Side-chain preferences of a minibinder against a YqcC family protein

The starting design is a 77-residue, three-helix minibinder that lies against a YqcC family protein from Pseudomonadota, mainly through its third helix and the preceding loop. All structures are generated by a model, and effects on binding are predicted from them rather than measured.

Target sequence: MRHREEIILQITDAIEGELRRLELWELHTPAPEALLSEQPFCFDTLTFTQWLQWIFLVRVRKTITNGLPLPTRSDIHPLAEHVFADLDFDSAALLKSIKRFDRAISQSPDDTGSP

Starting binder: SELSEEEYEELEEKYEKKIEKIIEDLKSGKITKEEAKRLLAEVAKDASKYFEGGDPSFYAGLIVSRPLIPLIKLLAQ

Structure prediction before any mutation:
């Protein structure tokens, strides 16, 4: 449990690091109403990288620090790959980190799985 | 913890079908973009009820990311 959470936190740090390297990390929070969207990914009010910074990373880190259960399934990489394909920036490392997140959520930290 | 892999797959199929219906109705002109957005929010809220905190903007994508792609593209145009 603590080991899986540590790995997931390291992945969130990698995602943040890529957002900063790509100059996508924002210094100022979006308007409060933009953060209250009920749409998946806040697609009507936020870009996908804004959703990563202000919703996704915030919720994952808060869930872990509050000792709450994380979801056991995650599949955000397909949308990230689709969105980034149309954008002109070096997204390979960010996509890799997002895929690592999906895999880490779907695997128990103590589960060695297949040989 | 609360959902088995089998239950997760059943929810994914359920929500995938709902999202595909919204796409079909939007493309055929049976509903407007505004109505499609409202229906999608209802799907997201329903999906999020299986998780503590219940945040639709975070949890819905964790379950149904792939079928959302074509719908989000239509709504963002």
């Amino acid at each position: 449990m603590r080991h899986r959470e540590e790995i997931i936190l390291q992945i969130t740090d990698a995602i943040e690091g890529e957002l900063r390297r790509l100059e996508l990390w924002e210094l100022h929070t979006p308007a409060p109403e933009a953060l209250l969207s009920e749409q998946p990914f806040c697609f009507d009010t936020l870009t996908f990288t804004q959703w990563l910074q202000w919703i996704f990373l915030v919720r994952v880190r808060k869930t872990i620090t509050n000792g709450l259960p994380l979801p056991t399934r995650s599949d955000i990489h397909p949308l990230a790959e689709h969105v980034f394909a149309d954008l002109d920036f070096d997204s390979a490392a960010l996509l890799k980190s997002i895929k690592r997140f999906d895999r880490a959520i779907s695997q128990s930290p103590d589960d060695t799985g297949s040989p | 913890s609360e959902l088995s892999e089998e239950e997760y797959e059943e929810l994914e199929e359920k929500y995938e079908k709902k999202i595909e219906k919204i796409i079909e109705d939007l493309k055929s002109g049976k509903i407007t973009k505004e109505e499609a957005k409202r229906l999608l929010a209802e799907v997201a809220k329903d999906a999020s009820k299986y998780f503590e905190g219940g945040d639709p903007s975070f949890y819905a994508g964790l379950i149904v990311s792939r079928p959302l792609i074509p719908l989000i593209k239509l709504l963002a145009q």

The binder's first helix meets target Arg73, its second lies along the stretch from Glu38 to Phe43, and the loop reaches Trp51, Phe56 and Arg59. Its third helix spans two target segments, Pro40 to Phe43 and Pro71 to His82. Each round mutates the parent sequence, meaning the best design so far.

The first round puts arginine in place of Glu52, valine in place of Leu62 and glycine in place of Leu68, and is predicted to impair binding. Val62 loses the backbone hydrogen bond to target Asp75, while glycine has no side chain to cover target Pro40 and Phe41. The starting design is retained.

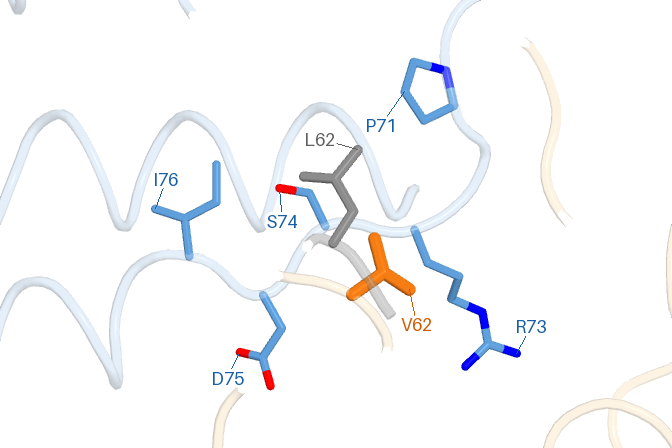
Valine in place of Leu62 near target Pro71, Arg73 and Asp75, with the old side chain gray, the new one orange and target residues blue. The close-ups each come from a single predicted structure, whose polar contacts are dashed; the text counts only contacts that most of the models share.

Asparagine in place of Ser57, with phenylalanine in place of Ala60, is predicted to improve binding. Asn57 keeps serine's hydrogen bonds, adds others to the target backbone at Leu35 and Ser37, and touches Cys42. Its longer polar side chain seems suited to this loop, while Phe60 offers target Pro40 a broader surface. Either may be responsible, and both enter the parent sequence.

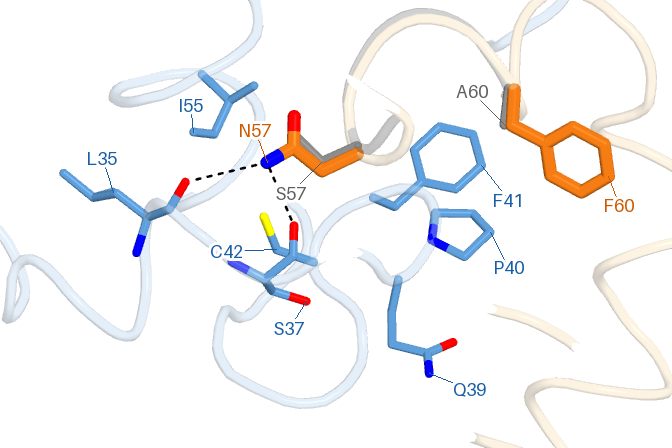
Asparagine in place of Ser57 and phenylalanine in place of Ala60, near target Leu35, Ser37 and Pro40.

The next round, glutamine in place of Gly53 and arginine in place of Pro56, is predicted to impair binding. Gln53 gains a hydrogen bond to target Arg59, but binder Lys45 loses its salt bridge to target Glu38. Glycine and proline may help shape the loop, and both stay.

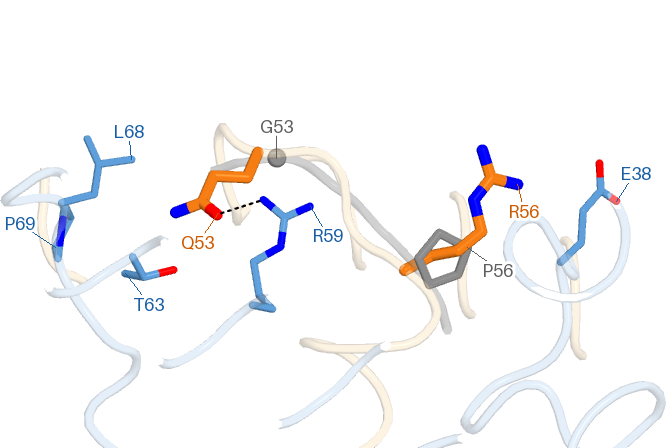
Arginine in place of Pro56 and glutamine in place of Gly53, near target Glu38 and Arg59.

Lysine in place of Glu16, phenylalanine in place of Leu62 and methionine in place of Val64 are together predicted to improve binding. Where leucine rested only on target Pro71, Phe62 also reaches Trp51, Phe56, Ser74, Ile76 and Phe101, and its backbone bonds to that of Asp75. Filling this largely hydrophobic pocket is a plausible cause, since positions 16 and 64 make no lasting contact, although it is not tested alone. All three mutations join the parent sequence.

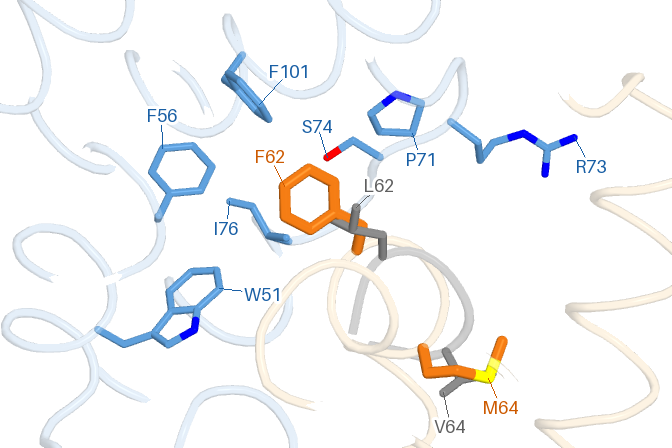
Phenylalanine in place of Leu62 and methionine in place of Val64, with target Trp51, Phe56, Ile76 and Phe101.

With arginine in place of Phe58 and tyrosine in place of Phe62, binding is predicted to be impaired. Arg58 abandons the target patch of Ile55, Phe56, Arg59 and Val60, where a positive charge is probably unwelcome. Tyr62 loses touch with target Trp51, Ser74 and Phe101, perhaps because its hydroxyl is hard to bury. Neither is kept.

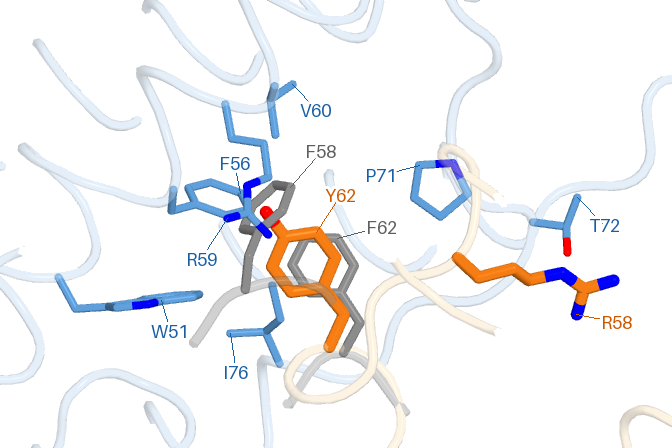
Tyrosine in place of Phe62 and arginine in place of Phe58, near target Trp51, Phe56 and Arg59.

Valine in place of Pro56, leucine in place of Asn57 and glutamate in place of Ile63 are predicted to impair binding greatly. Leucine's side chain cannot hydrogen bond to the target loop, and Val56 leaves target Glu38. Closer contact between Glu63 and target Arg73 apparently does not compensate, and the set is discarded.

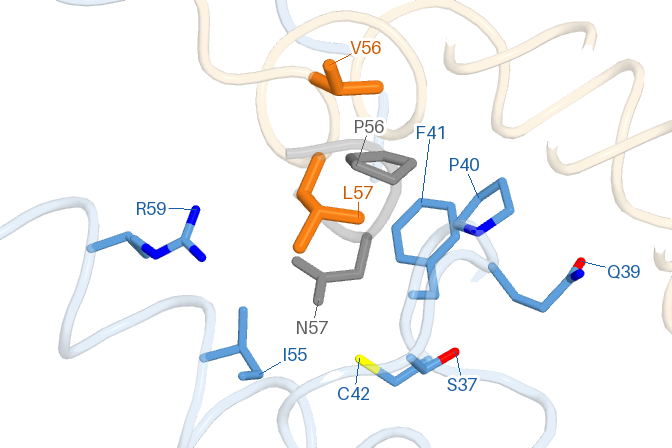
Leucine in place of Asn57 and valine in place of Pro56, near target Ser37, Gln39 and Phe41.

A round with glutamine in place of Tyr8, arginine in place of Pro56 and serine in place of Ile69 is predicted to impair binding severely. Gln8 only grazes target Thr72 and Arg73, Arg56 loses target Glu38, and the small Ser69 retains target Leu79 but not Pro78 or His82. The losses are too scattered to assign to one mutation, and the parent sequence stands.

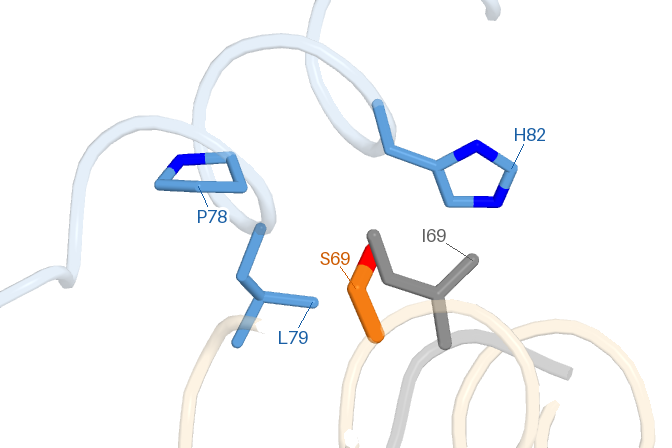
Serine in place of Ile69, facing target Pro78, Leu79 and His82.

For histidine in place of Glu9 and glutamine in place of Phe58, the prediction is greatly impaired binding. Position 9 had little contact to lose. Gln58 hydrogen bonds to target Trp51 but gives up Phe56, Arg59 and Val60, suggesting that one polar bond cannot replace the ring's packing. Both are dropped.

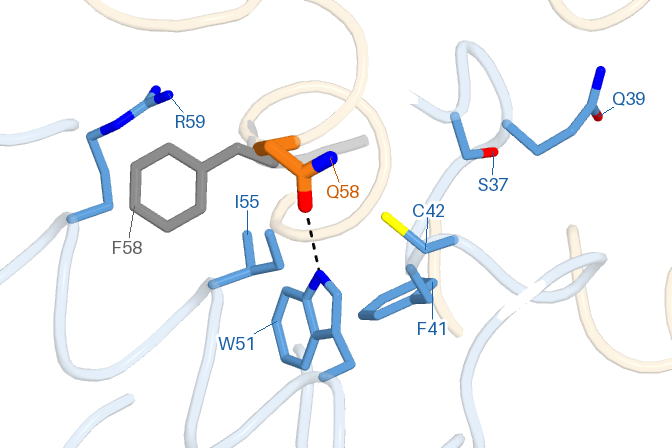
Glutamine in place of Phe58, near target Trp51, Ile55 and Arg59.

Glutamine in place of Tyr59, paired with alanine in place of Ile69, is predicted to impair binding sharply. The binder loses a contact with target Pro71 at the first position and with Pro78 at the second. Covering these nonpolar rings probably matters, and the pair is not adopted.

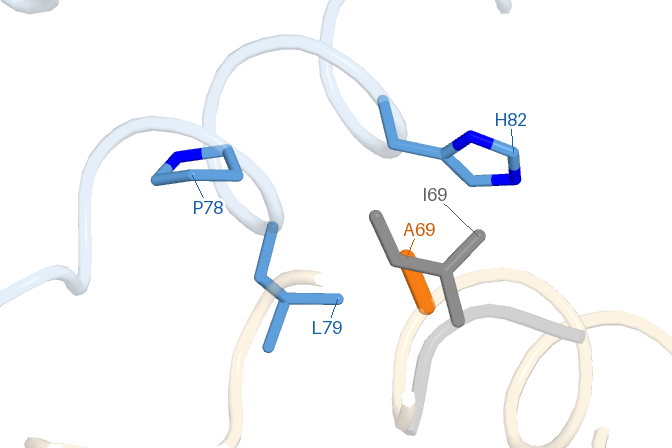
Alanine in place of Ile69, facing target Pro78, Leu79 and His82.

Next come lysine in place of Glu9, isoleucine in place of Ala44 and leucine in place of Asn57, which are predicted to impair binding. Ile44 still meets target Pro40. Leu57 now rests against target Glu38, Gln39 and Pro40, but this seems a poor exchange for asparagine's hydrogen bonds. The parent sequence is unchanged.

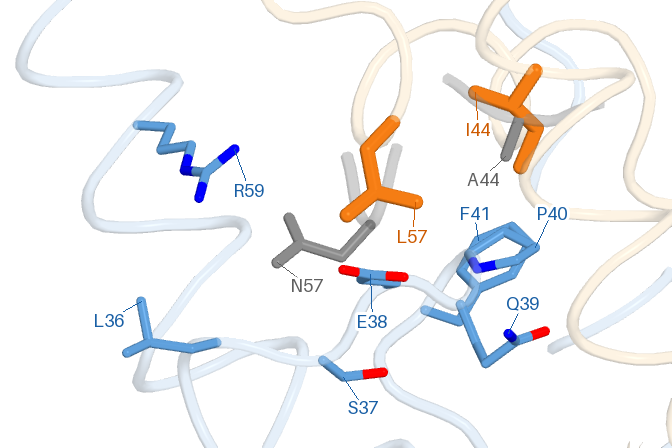
Leucine in place of Asn57 and isoleucine in place of Ala44, near target Glu38, Gln39 and Pro40.

Glutamate in place of both Ala41 and Ile69 is predicted to impair binding strongly. Glu41 brings a negative charge beside target Glu38, while Glu69 hydrogen bonds to target His82 but loses Pro78. Repulsion and poorer nonpolar packing may both contribute, and neither mutation is carried forward.

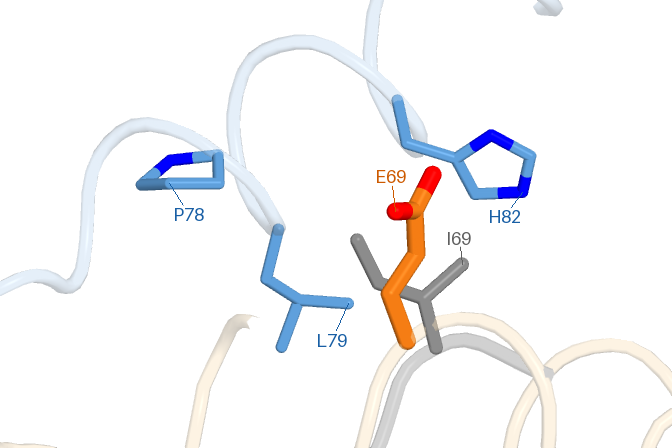
Glutamate in place of Ile69, facing target Pro78, Leu79 and His82.

Putting glutamine in place of Glu5 and tyrosine in place of Leu40 brings a large predicted impairment of binding. Neutral Gln5 cannot keep the salt bridge to target Arg73. Tyr40 trades target Phe43 for Glu38 and Gln39, possibly because the ring does not fit leucine's space. Both are set aside.

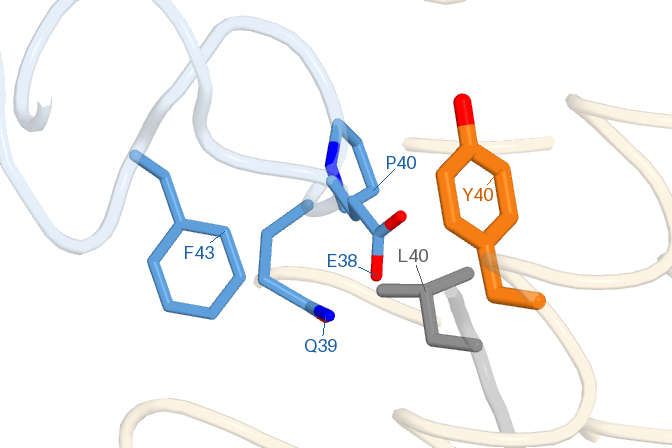
Tyrosine in place of Leu40, near target Glu38, Pro40 and Phe43.

Tyrosine in place of Phe58 and proline in place of Leu75 are predicted to impair binding greatly. Tyr58 keeps most of its neighbours but loses target Phe56. Pro75 no longer reaches target Phe43 and, lacking a backbone amide hydrogen, may fray the helix. The parent sequence is retained.

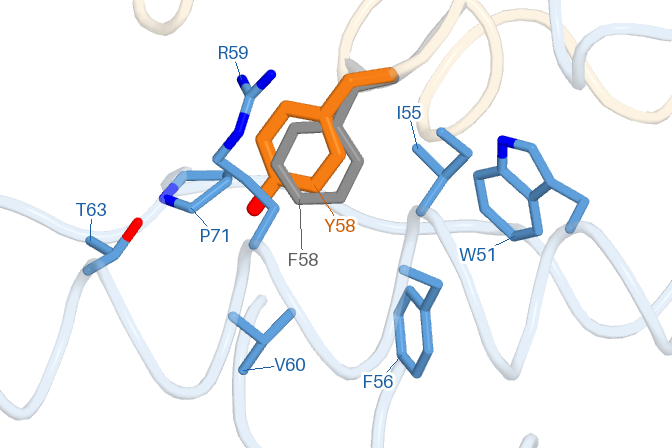
Tyrosine in place of Phe58, near target Ile55, Phe56, Arg59 and Val60.

Tryptophan in place of Phe60, methionine in place of Phe62 and isoleucine in place of Arg66 leave predicted binding about the same. Trp60 and Ile66 preserve contacts with target Pro40 and Pro78, respectively. Flexible, nonpolar Met62 still reaches target Trp51, Phe56, Ile76 and Phe101, so the pocket may not require a ring. With no clear gain, the set is not kept.

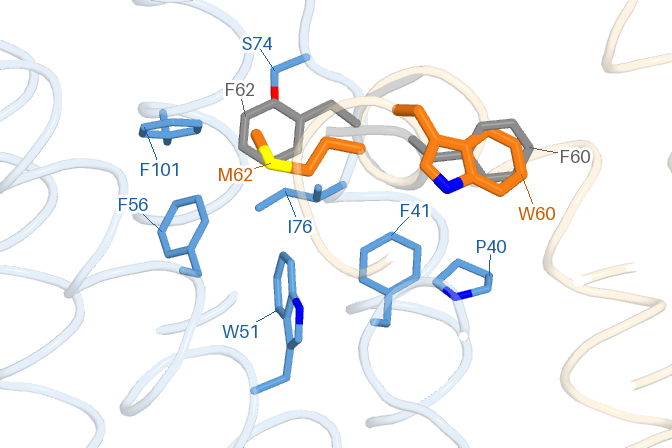
Methionine in place of Phe62 and tryptophan in place of Phe60, near target Pro40, Trp51 and Phe101.

Combining phenylalanine in place of Tyr8, lysine in place of Glu9 and aspartate in place of Ala41 is predicted to impair binding. Without the hydroxyl, position 8 loses its hydrogen bond to the backbone of target Thr72. Binder Glu12 also loses its salt bridge to target Arg73, and Asp41 may repel target Glu38. None is retained.

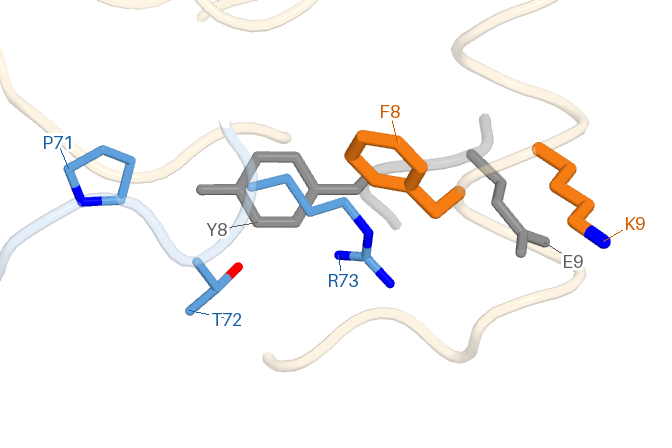
Phenylalanine in place of Tyr8 and lysine in place of Glu9, near target Thr72 and Arg73.

Aspartate in place of Ser65, with glutamine in place of Ile72, is predicted to impair binding. Asp65 touches more of the target, but places a like charge near Asp75 and loses serine's hydrogen bond to that residue. Gln72 stays against target Phe43, while binder Leu40 and Leu75 lose it. Either disturbance could explain the result, and the parent sequence stands.

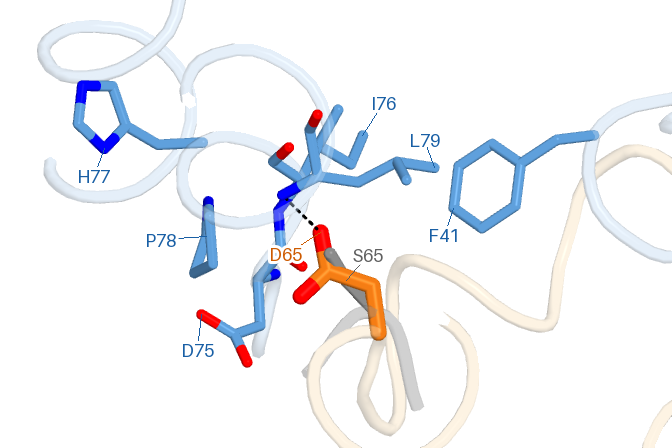
Aspartate in place of Ser65, near target Asp75, Pro78 and Leu79.

The best design is therefore the parent sequence from the fourth round, carrying Lys16, Asn57, Phe60, Phe62 and Met64. It is predicted to bind far better than the start, and its interface is modelled with confidence.

Final binder: SELSEEEYEELEEKYKKKIEKIIEDLKSGKITKEEAKRLLAEVAKDASKYFEGGDPNFYFGFIMSRPLIPLIKLLAQ

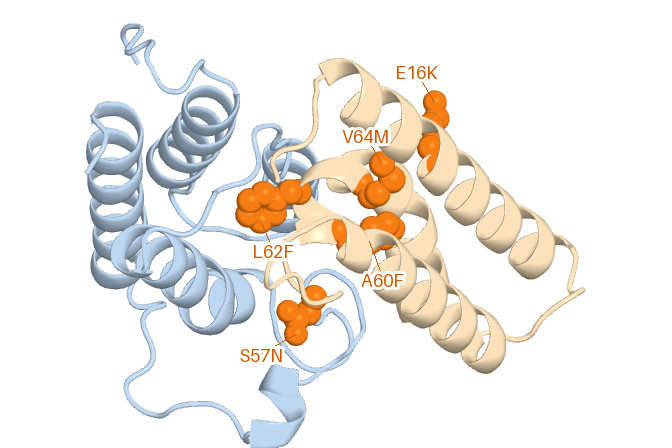
The final complex, with the target pale blue, the binder pale orange and side chains that differ from the start as orange spheres.

Because every round combines mutations, preferences at single positions remain inferences. At the centre, the predictions favor a large nonpolar side chain at binder position 62, phenylalanine or methionine, for the target pocket of Trp51, Phe56, Ile76 and Phe101. They favor phenylalanine at 58 against the neighbouring helix, asparagine at 57 to bond with the target loop's backbone, and isoleucine at 69 across target Pro78, Leu79 and His82. An aromatic ring at 60 is accommodated on target Pro40.

Around this core, they favor binder Leu40, Ile72 and Leu75 on target Phe43, a small hydrogen-bonding serine at 65, and binder Glu5, Tyr8 and Glu12 around target Arg73. They disfavor acidic residues beside target Glu38 or Asp75, smaller or more polar replacements at 58 and 69, leucine at 57, and changes likely to disturb the backbone, such as removing Pro56 or putting glycine or proline into the third helix.